Swapping nanobody residues against an HTH luxR-type protein

The target was an HTH luxR-type domain-containing protein from unclassified Candidatus Gastranaerophilales, possibly just one domain of it.

Target sequence: MLGHEITNVKRENSKSILTGRELEYLSLASIGCENKMIGTILTVSKATVKKTFETVFVKLHARNRAHAVTIAFVHNILSEEIIRNITDKYSEKLQKYFYQD

Starting nanobody, numbered sequentially along the chain: QVQLVESGGGLVQAGGSLRLSCAASGFTSSIQVVRWYRQAPGKEREWVAAIIILVGITYYADSVKGRFTISRDNAKNTVYLQMNSLKPEDTAVYYCNVVVPAGSDSTEQYWGQGTQVTVSA

Modelled complex:
């Protein structure tokens, strides 16, 4: 192993650490949506949102939501492309609830 | 004490440019997202642009895309909105909105007092 290259054993041999649905939750959090709004957009209860984030925190070894978002960007679990795809998918609901105030 | 101070508004002719600033101070938590909104007389407040502070990813409303640019200066804890090719329909009070973490799984929002932008024909 050379100094500027890192062994990607996990990436080579593992599936995505977050599911597509978990990525949706985290993407909406990254643009500033609170749990109630995430629940409205994804058509789930606030309790389900909280439980999903608890699972995400365990998977990412995150202390909280802000830390989880940071970890996800640093490790390319979240990216501009992913966030744009998710925000496009839910654009009508986001405009109705998030961007109206 | 948390403060958000917008500045840079004014009167400009159509086709002109203005640069708005949103200076944040007194926040104990890291700012996640800064957004610009605007409200014209008799209209609902509408979103204009947003930036994810950590990574600098930017989003724009279709009505301003290509004309407005949101940017950040993390050293000054300030976000800018560069507005080019201004049109009379851009006339509004522009508000800075800041999103910060609140507890482990929620957020809080803070609003500035607004800065007037007036674009004459």
């Amino acid at each position: 192993m050379l100094g500027h290259e890192i062994t990607n054993v996990k990436r080579e041999n593992s599936k995505s650490i977050l599911t597509g649905r978990e990525l949706e939750y985290l993407s909406l959090a990254s643009i500033g949506c609170e749990n109630k709004m995430i629940g409205t957009i994804l058509t789930v209860s606030k309790a389900t949102v909280k439980k999903t984030f608890e699972t995400v925190f365990v998977k990412l070894h995150a202390r909280n939501r802000a830390h989880a978002v940071t970890i996800a960007f640093v490790h390319n679990i979240l990216s501009e492309e992913i966030i744009r795809n998710i925000t496009d998918k839910y654009s009508e609901k986001l405009q109705k609830y998030f961007y109206q105030d | 004490q948390v403060q958000l101070v917008e500045s840079g508004g004014g009167l400009v002719q159509a086709g002109g440019s203005l640069r708005l600033s949103c200076a944040a101070s007194g926040f104990t938590s890291s700012i996640q997202v800064v957004r610009w909104y605007r409200q014209a007389p008799g209209k609902e407040r509408e979103w204009v642009a947003a930036i994810i502070i950590l990574v600098g990813i930017t989003y724009y409303a279709d009505s301003v895309k290509g004309r407005f640019t949101i940017s950040r200066d993390n050293a000054k804890n300030t976000v800018y909105l560069q507005m080019n090719s201004l049109k009379p329909e851009d006339t509004a009070v522009y508000y800075c909105n800041v999103v910060v973490p609140a507890g482990s799984d929620s957020t809080e929002q803070y609003w500035g007092q607004g800065t007037q932008v007036t674009v004459s024909a």

All structures and outcomes here came from computation, and none was measured in an experiment.

With R35N in CDR1, interaction with the target was predicted to be disfavoured. The arginine had rested against the target's F98, which the shorter asparagine may have been unable to reach, but the mutant could not be placed reliably enough to tell.

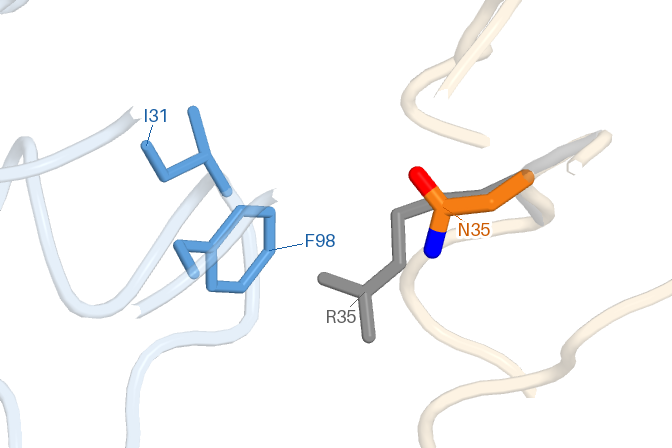
R35N laid onto the parent's pose near target I31 and F98, with the old side chain gray, the new one orange and target residues blue. Throughout, dashed lines are the polar contacts of just the one model drawn; a bond that most other predictions lack is treated as absent in the text.

The P101A mutant, in CDR3, was expected to bind more weakly than the parent sequence. Proline had sat against the target's A66, and with alanine no dependable pose emerged. The ring may have both supplied contact and stiffened the loop.

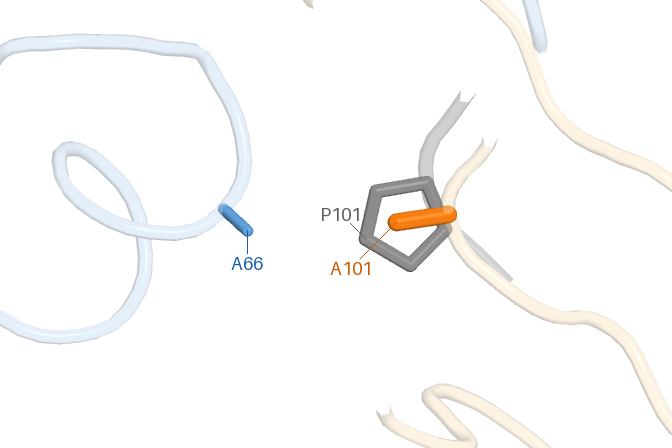
P101A beside target A66.

Due to V55I and Y59D in CDR2 and V99A in CDR3, the predicted interaction was badly undermined. The original residues had met the target's F73, I31 and G32, respectively, and the mutant's placement was uncertain. A charge near hydrophobic I31 could have been costly, but no swap was isolated.

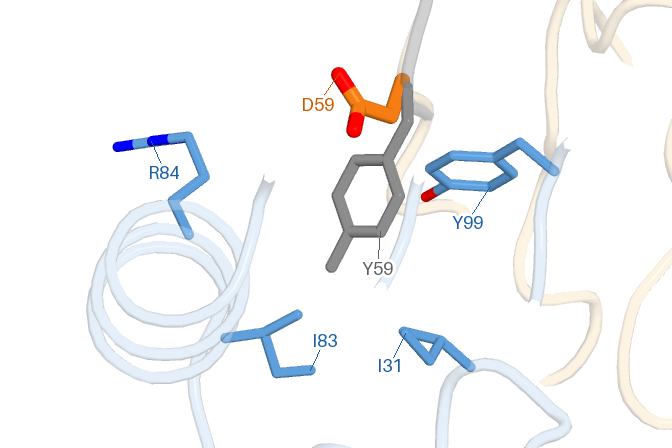
Y59D laid onto the parent's pose, with target I31, I83, R84 and Y99.

For Y59H alone, computed binding was stronger, and this mutant became the parent sequence. Tyrosine had leaned on the target's I31, whereas histidine lay against T87 and Y99 and hydrogen-bonded to the latter. The smaller, polar ring apparently suited these hydroxyl-bearing neighbours. The binder's I57 also gained contact with target I83, and its T107 with target E34.

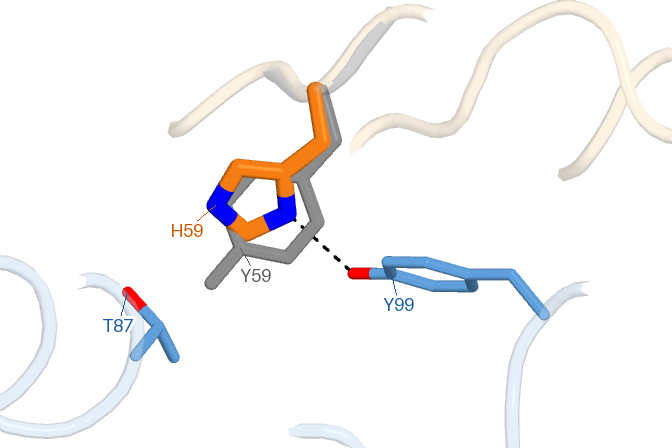
Y59H with target T87 and Y99, the old binder laid onto the new pose.

When V99N was made in CDR3, the binder was predicted to bind worse. Valine had only grazed the target's G32, and asparagine just brushed G32 and F98. Elsewhere, the binder's Q32, Y37 and H59 lost contacts with target A29, Y99 and T87, respectively, suggesting that the polar replacement shifted the fit.

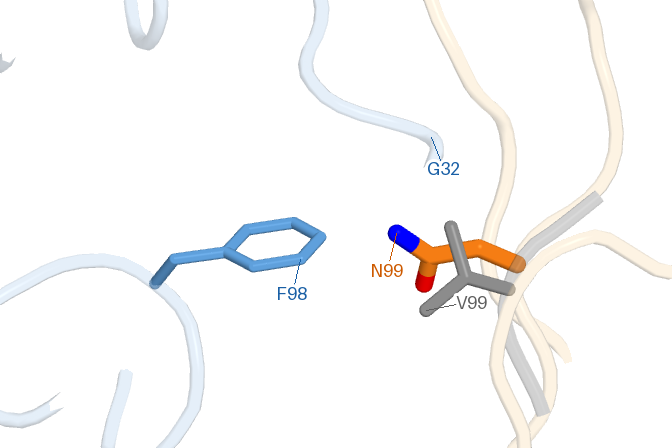
V99N near target G32 and F98.

Under the D105W swap in CDR3, the modelled interaction was strongly disfavoured. Aspartate had nestled against the target's N35, with a hydrogen bond between their backbones, and the mutant had no trustworthy pose. A bulky indole probably did not fit where the chains came so close.

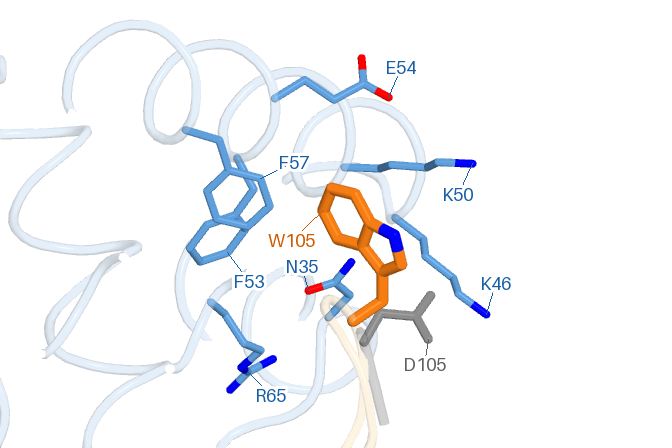
D105W with target residues including N35, F53, F57 and R65.

One would have expected Q32W, in CDR1, to bind less tightly than the parent sequence. Glutamine had hydrogen-bonded to the target's A29 backbone and touched G32. Tryptophan kept G32 and reached R65 and A66 but gave up that bond, while the binder's V33 lost target F98 and its D105 lost target N35. The added surface apparently did not repay those losses.

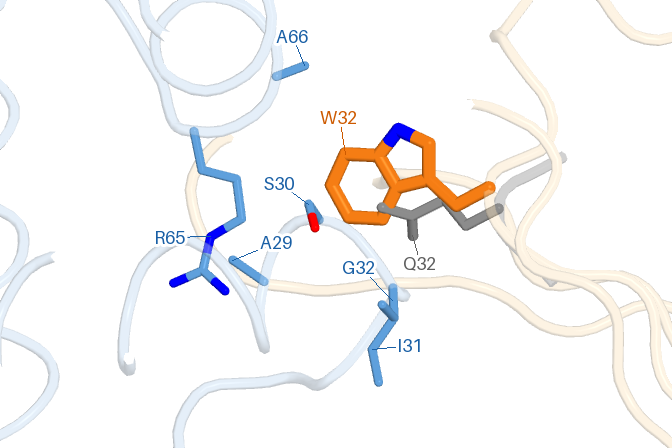
Q32W among target A29, G32, R65 and A66.

Due to L54I in CDR2, the predicted interaction was weakened. Both isomers lay against the target's F73, so the contacts did not explain the difference.

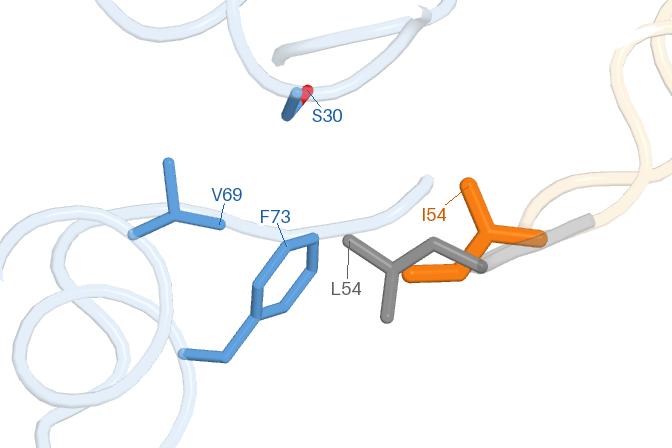
L54I near target S30, V69 and F73.

For L54I combined with G103P and Q109K in CDR3, computed binding was stronger, and all three were carried forward. I54 still met the target's F73, position 103 had no lasting contact either way, and position 109 only skimmed target D101. However, the binder's D105 moved from target N35 to R65, and its T107 gained a hydrogen bond to target E34. Proline may have stiffened the loop, and lysine may have complemented acidic D101, but neither was tested alone.

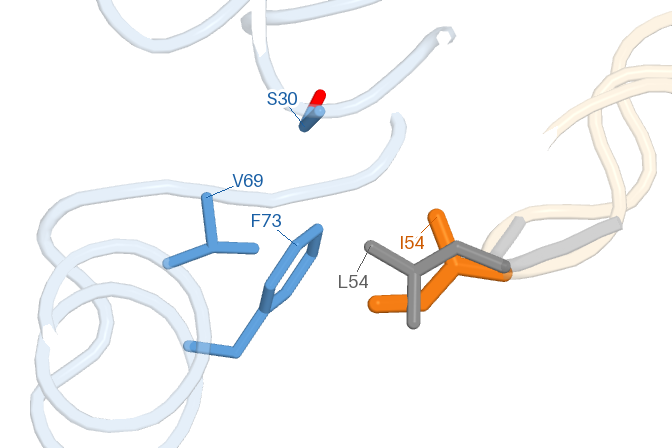
L54I, one of the swaps in this mutant, with target S30, V69 and F73.

With R35T in CDR1, the binder was predicted to bind better, and this became the parent sequence. By then the arginine had a salt bridge to the target's D101, a hydrogen bond to the F98 backbone and contact with Y99, whereas threonine scarcely reached Y99. The gain seemed to come from the binder resettling: Q32 met target I31, I54 reached target I83, and V55 left target F73 and E80 for a backbone hydrogen bond to R84. Since asparagine had fared worse in an earlier background, shortening alone was probably not the explanation.

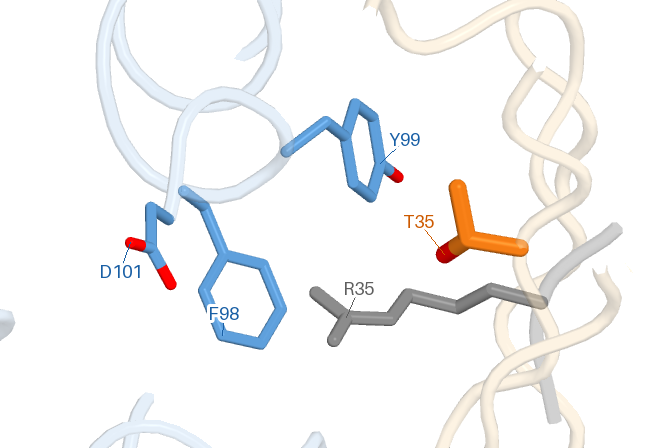
R35T beside target F98, Y99 and D101.

Under A50K in CDR2, predicted binding was heavily disfavoured. Alanine had sat against the target's Y99, and the mutant could not be positioned with confidence. A long, charged side chain probably had no room beside that ring.

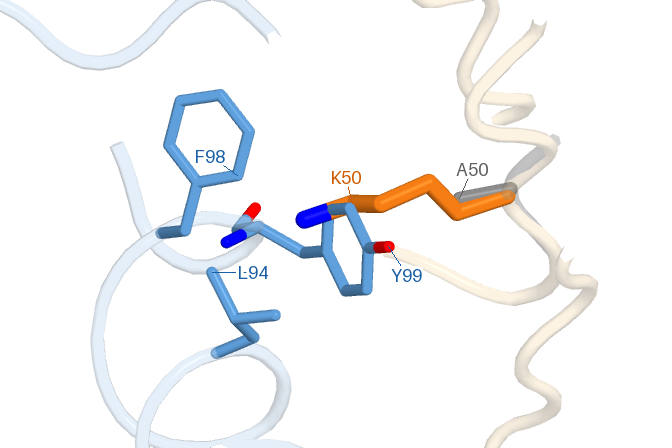
A50K laid onto the parent's pose, with target L94, F98 and Y99.

The H59Y reversion in CDR2 was expected to bind far more weakly. Histidine had been hydrogen-bonding to the target's S91 and Y99. Tyrosine touched S91, Q95 and Y99 but made neither bond, and the binder's I57 lost target T87. This again pointed to histidine's polar geometry mattering more than ring size.

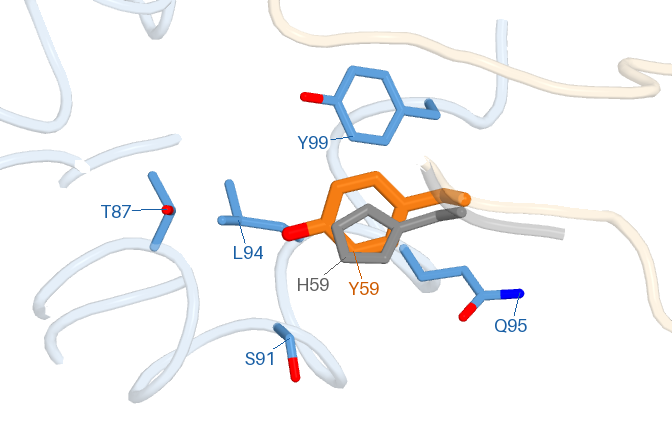
H59Y among target T87, S91, Q95 and Y99.

After V33I in CDR1, the modelled interaction was essentially undisturbed, and the swap was not kept. Isoleucine retained valine's contact with the target's F98 and added I31, so this hydrophobic spot seemed to tolerate an extra carbon without rewarding it.

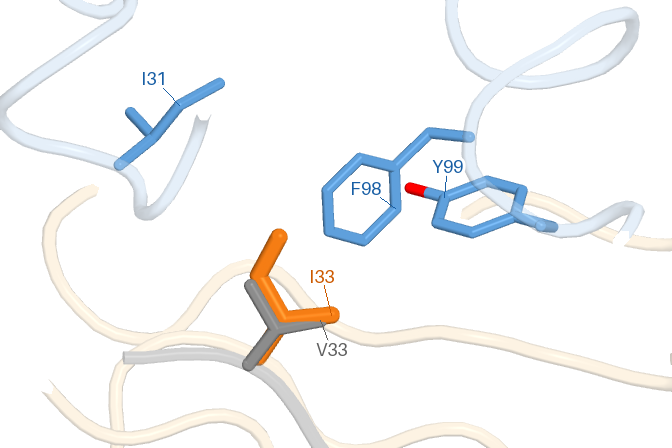
V33I near target I31, F98 and Y99.

For I52Y in CDR2, computed binding was much weaker than that of the parent sequence. Isoleucine had made a hydrophobic contact with the target's I31, and the mutant lacked a credible pose. Tyrosine was plausibly too large for the space.

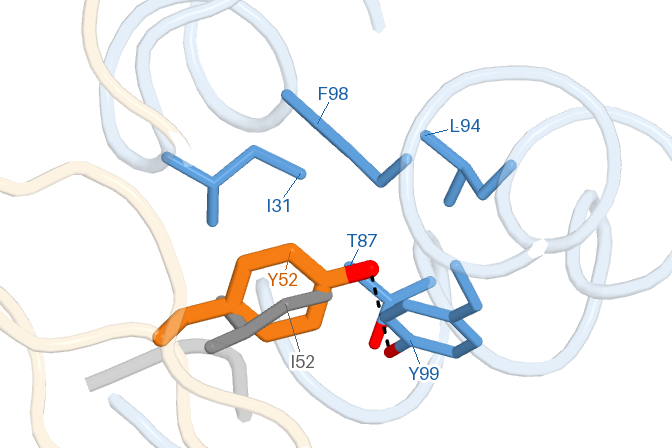
I52Y with target I31, L94, F98 and Y99.

When D105V was made in CDR3, the binder was predicted to bind far worse. Aspartate had lain against the target's R65, with hydrogen bonds involving both its backbone and its side chain. Valine could offer neither side-chain bonding nor a negative charge, a likely reason that no reliable pose was found.

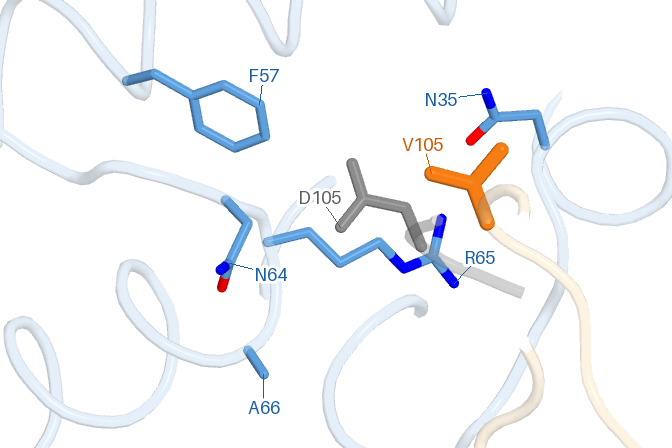
D105V near target N35, N64, R65 and A66.

With A50D and I57F in CDR2 and S106T in CDR3, the predicted interaction was strongly disfavoured. A50 had contacted the target's Y99, I57 had lain along R84 and T87, and S106 had grazed E34. The mutant's position was unresolved. Charge at position 50 was again suspect, though the other swaps could have contributed.

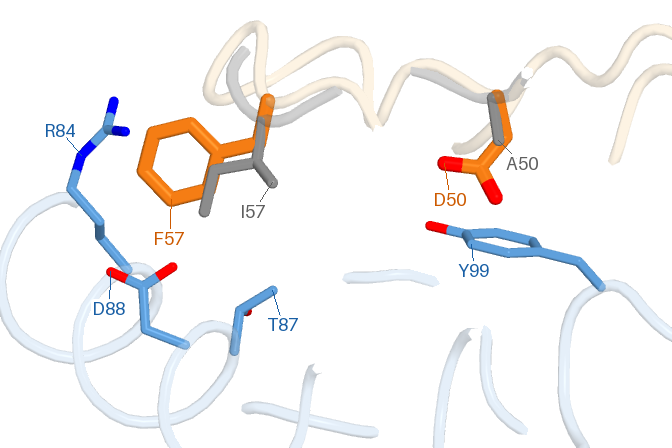
I57F and A50D laid onto the parent's pose, with target R84, T87, D88 and Y99.

One would have expected T35V, I54L and T107S, one in each CDR, to bind much less tightly together. Position 35 stayed marginal to the target's Y99, and leucine kept F73 but lost I83. Serine kept the backbone bond to target E34 and bonded to the G32 backbone, but lacked threonine's snug fit and side-chain bond to E34. The binder's V55 also lost target R84. Any of these losses could have mattered.

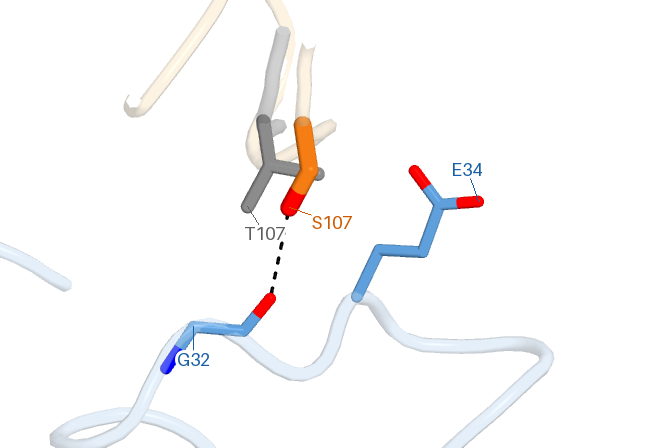
T107S beside target G32 and E34.

Due to I54F in CDR2, the computed interaction was severely undermined. Isoleucine had bridged the target's F73 and I83, while phenylalanine touched only F73. The binder's V55 lost its hold on target R84, and Q32 lost target I31, suggesting that the ring displaced the loop.

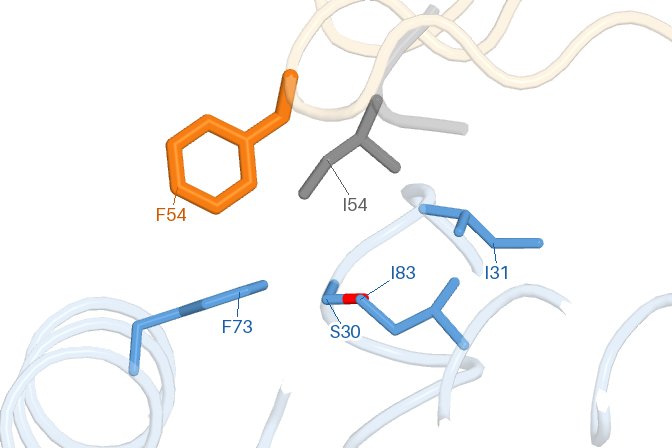
I54F among target S30, I31, F73 and I83.

For I52V and I54L in CDR2 with D105I in CDR3, predicted binding was far weaker, with no convincing pose. The replaced residues had engaged the target's I31, F73 with I83, and R65, respectively. The outcome matched the other hydrophobic swaps at 105, but could not be assigned to that position alone.

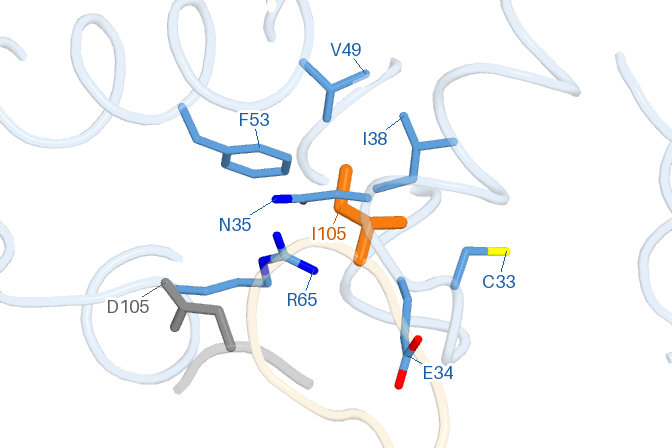
D105I laid onto the parent's pose, with target residues including E34, N35, F53 and R65.

The best design carried R35T, L54I, Y59H, G103P and Q109K. It had a confidently modelled interface and was predicted to bind far better than the start.

Final sequence: QVQLVESGGGLVQAGGSLRLSCAASGFTSSIQVVTWYRQAPGKEREWVAAIIIIVGITHYADSVKGRFTISRDNAKNTVYLQMNSLKPEDTAVYYCNVVVPAPSDSTEKYWGQGTQVTVSA

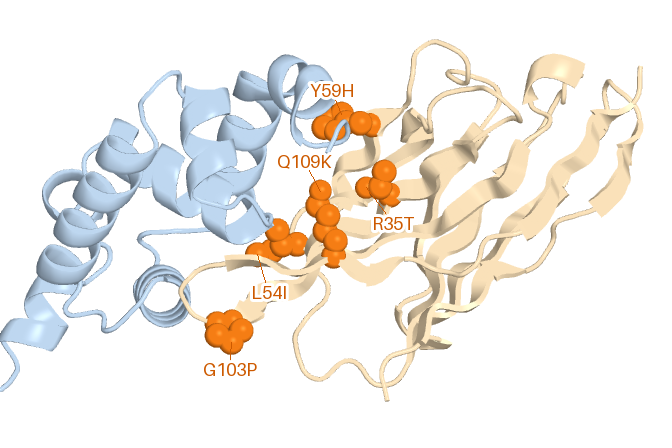
The final complex, target pale blue and binder pale orange, with side chains that differ from the start as orange spheres.

The predictions favoured compact aliphatic side chains on the target's hydrophobic surface: binder I52 at I31, valine or isoleucine at 33 against F98, and I54 across F73 and I83, although I54 was adopted only alongside the CDR3 swaps. The binder's V55 and I57 lay along the neighbouring helix around target R84. Target Y99 was surrounded by the binder's framework Y37 and W47, a small A50, and H59, which also bonded to target S91. Threonine was preferred at binder position 35, despite the lost salt bridge.

In CDR3, the predictions favoured polar partners: D105 for target R65, T107 for target E34 and, less certainly, K109 near target D101. They argued against large aromatics at binder positions 32, 52, 54 and 59, charge at 50, and hydrophobic replacements at 105.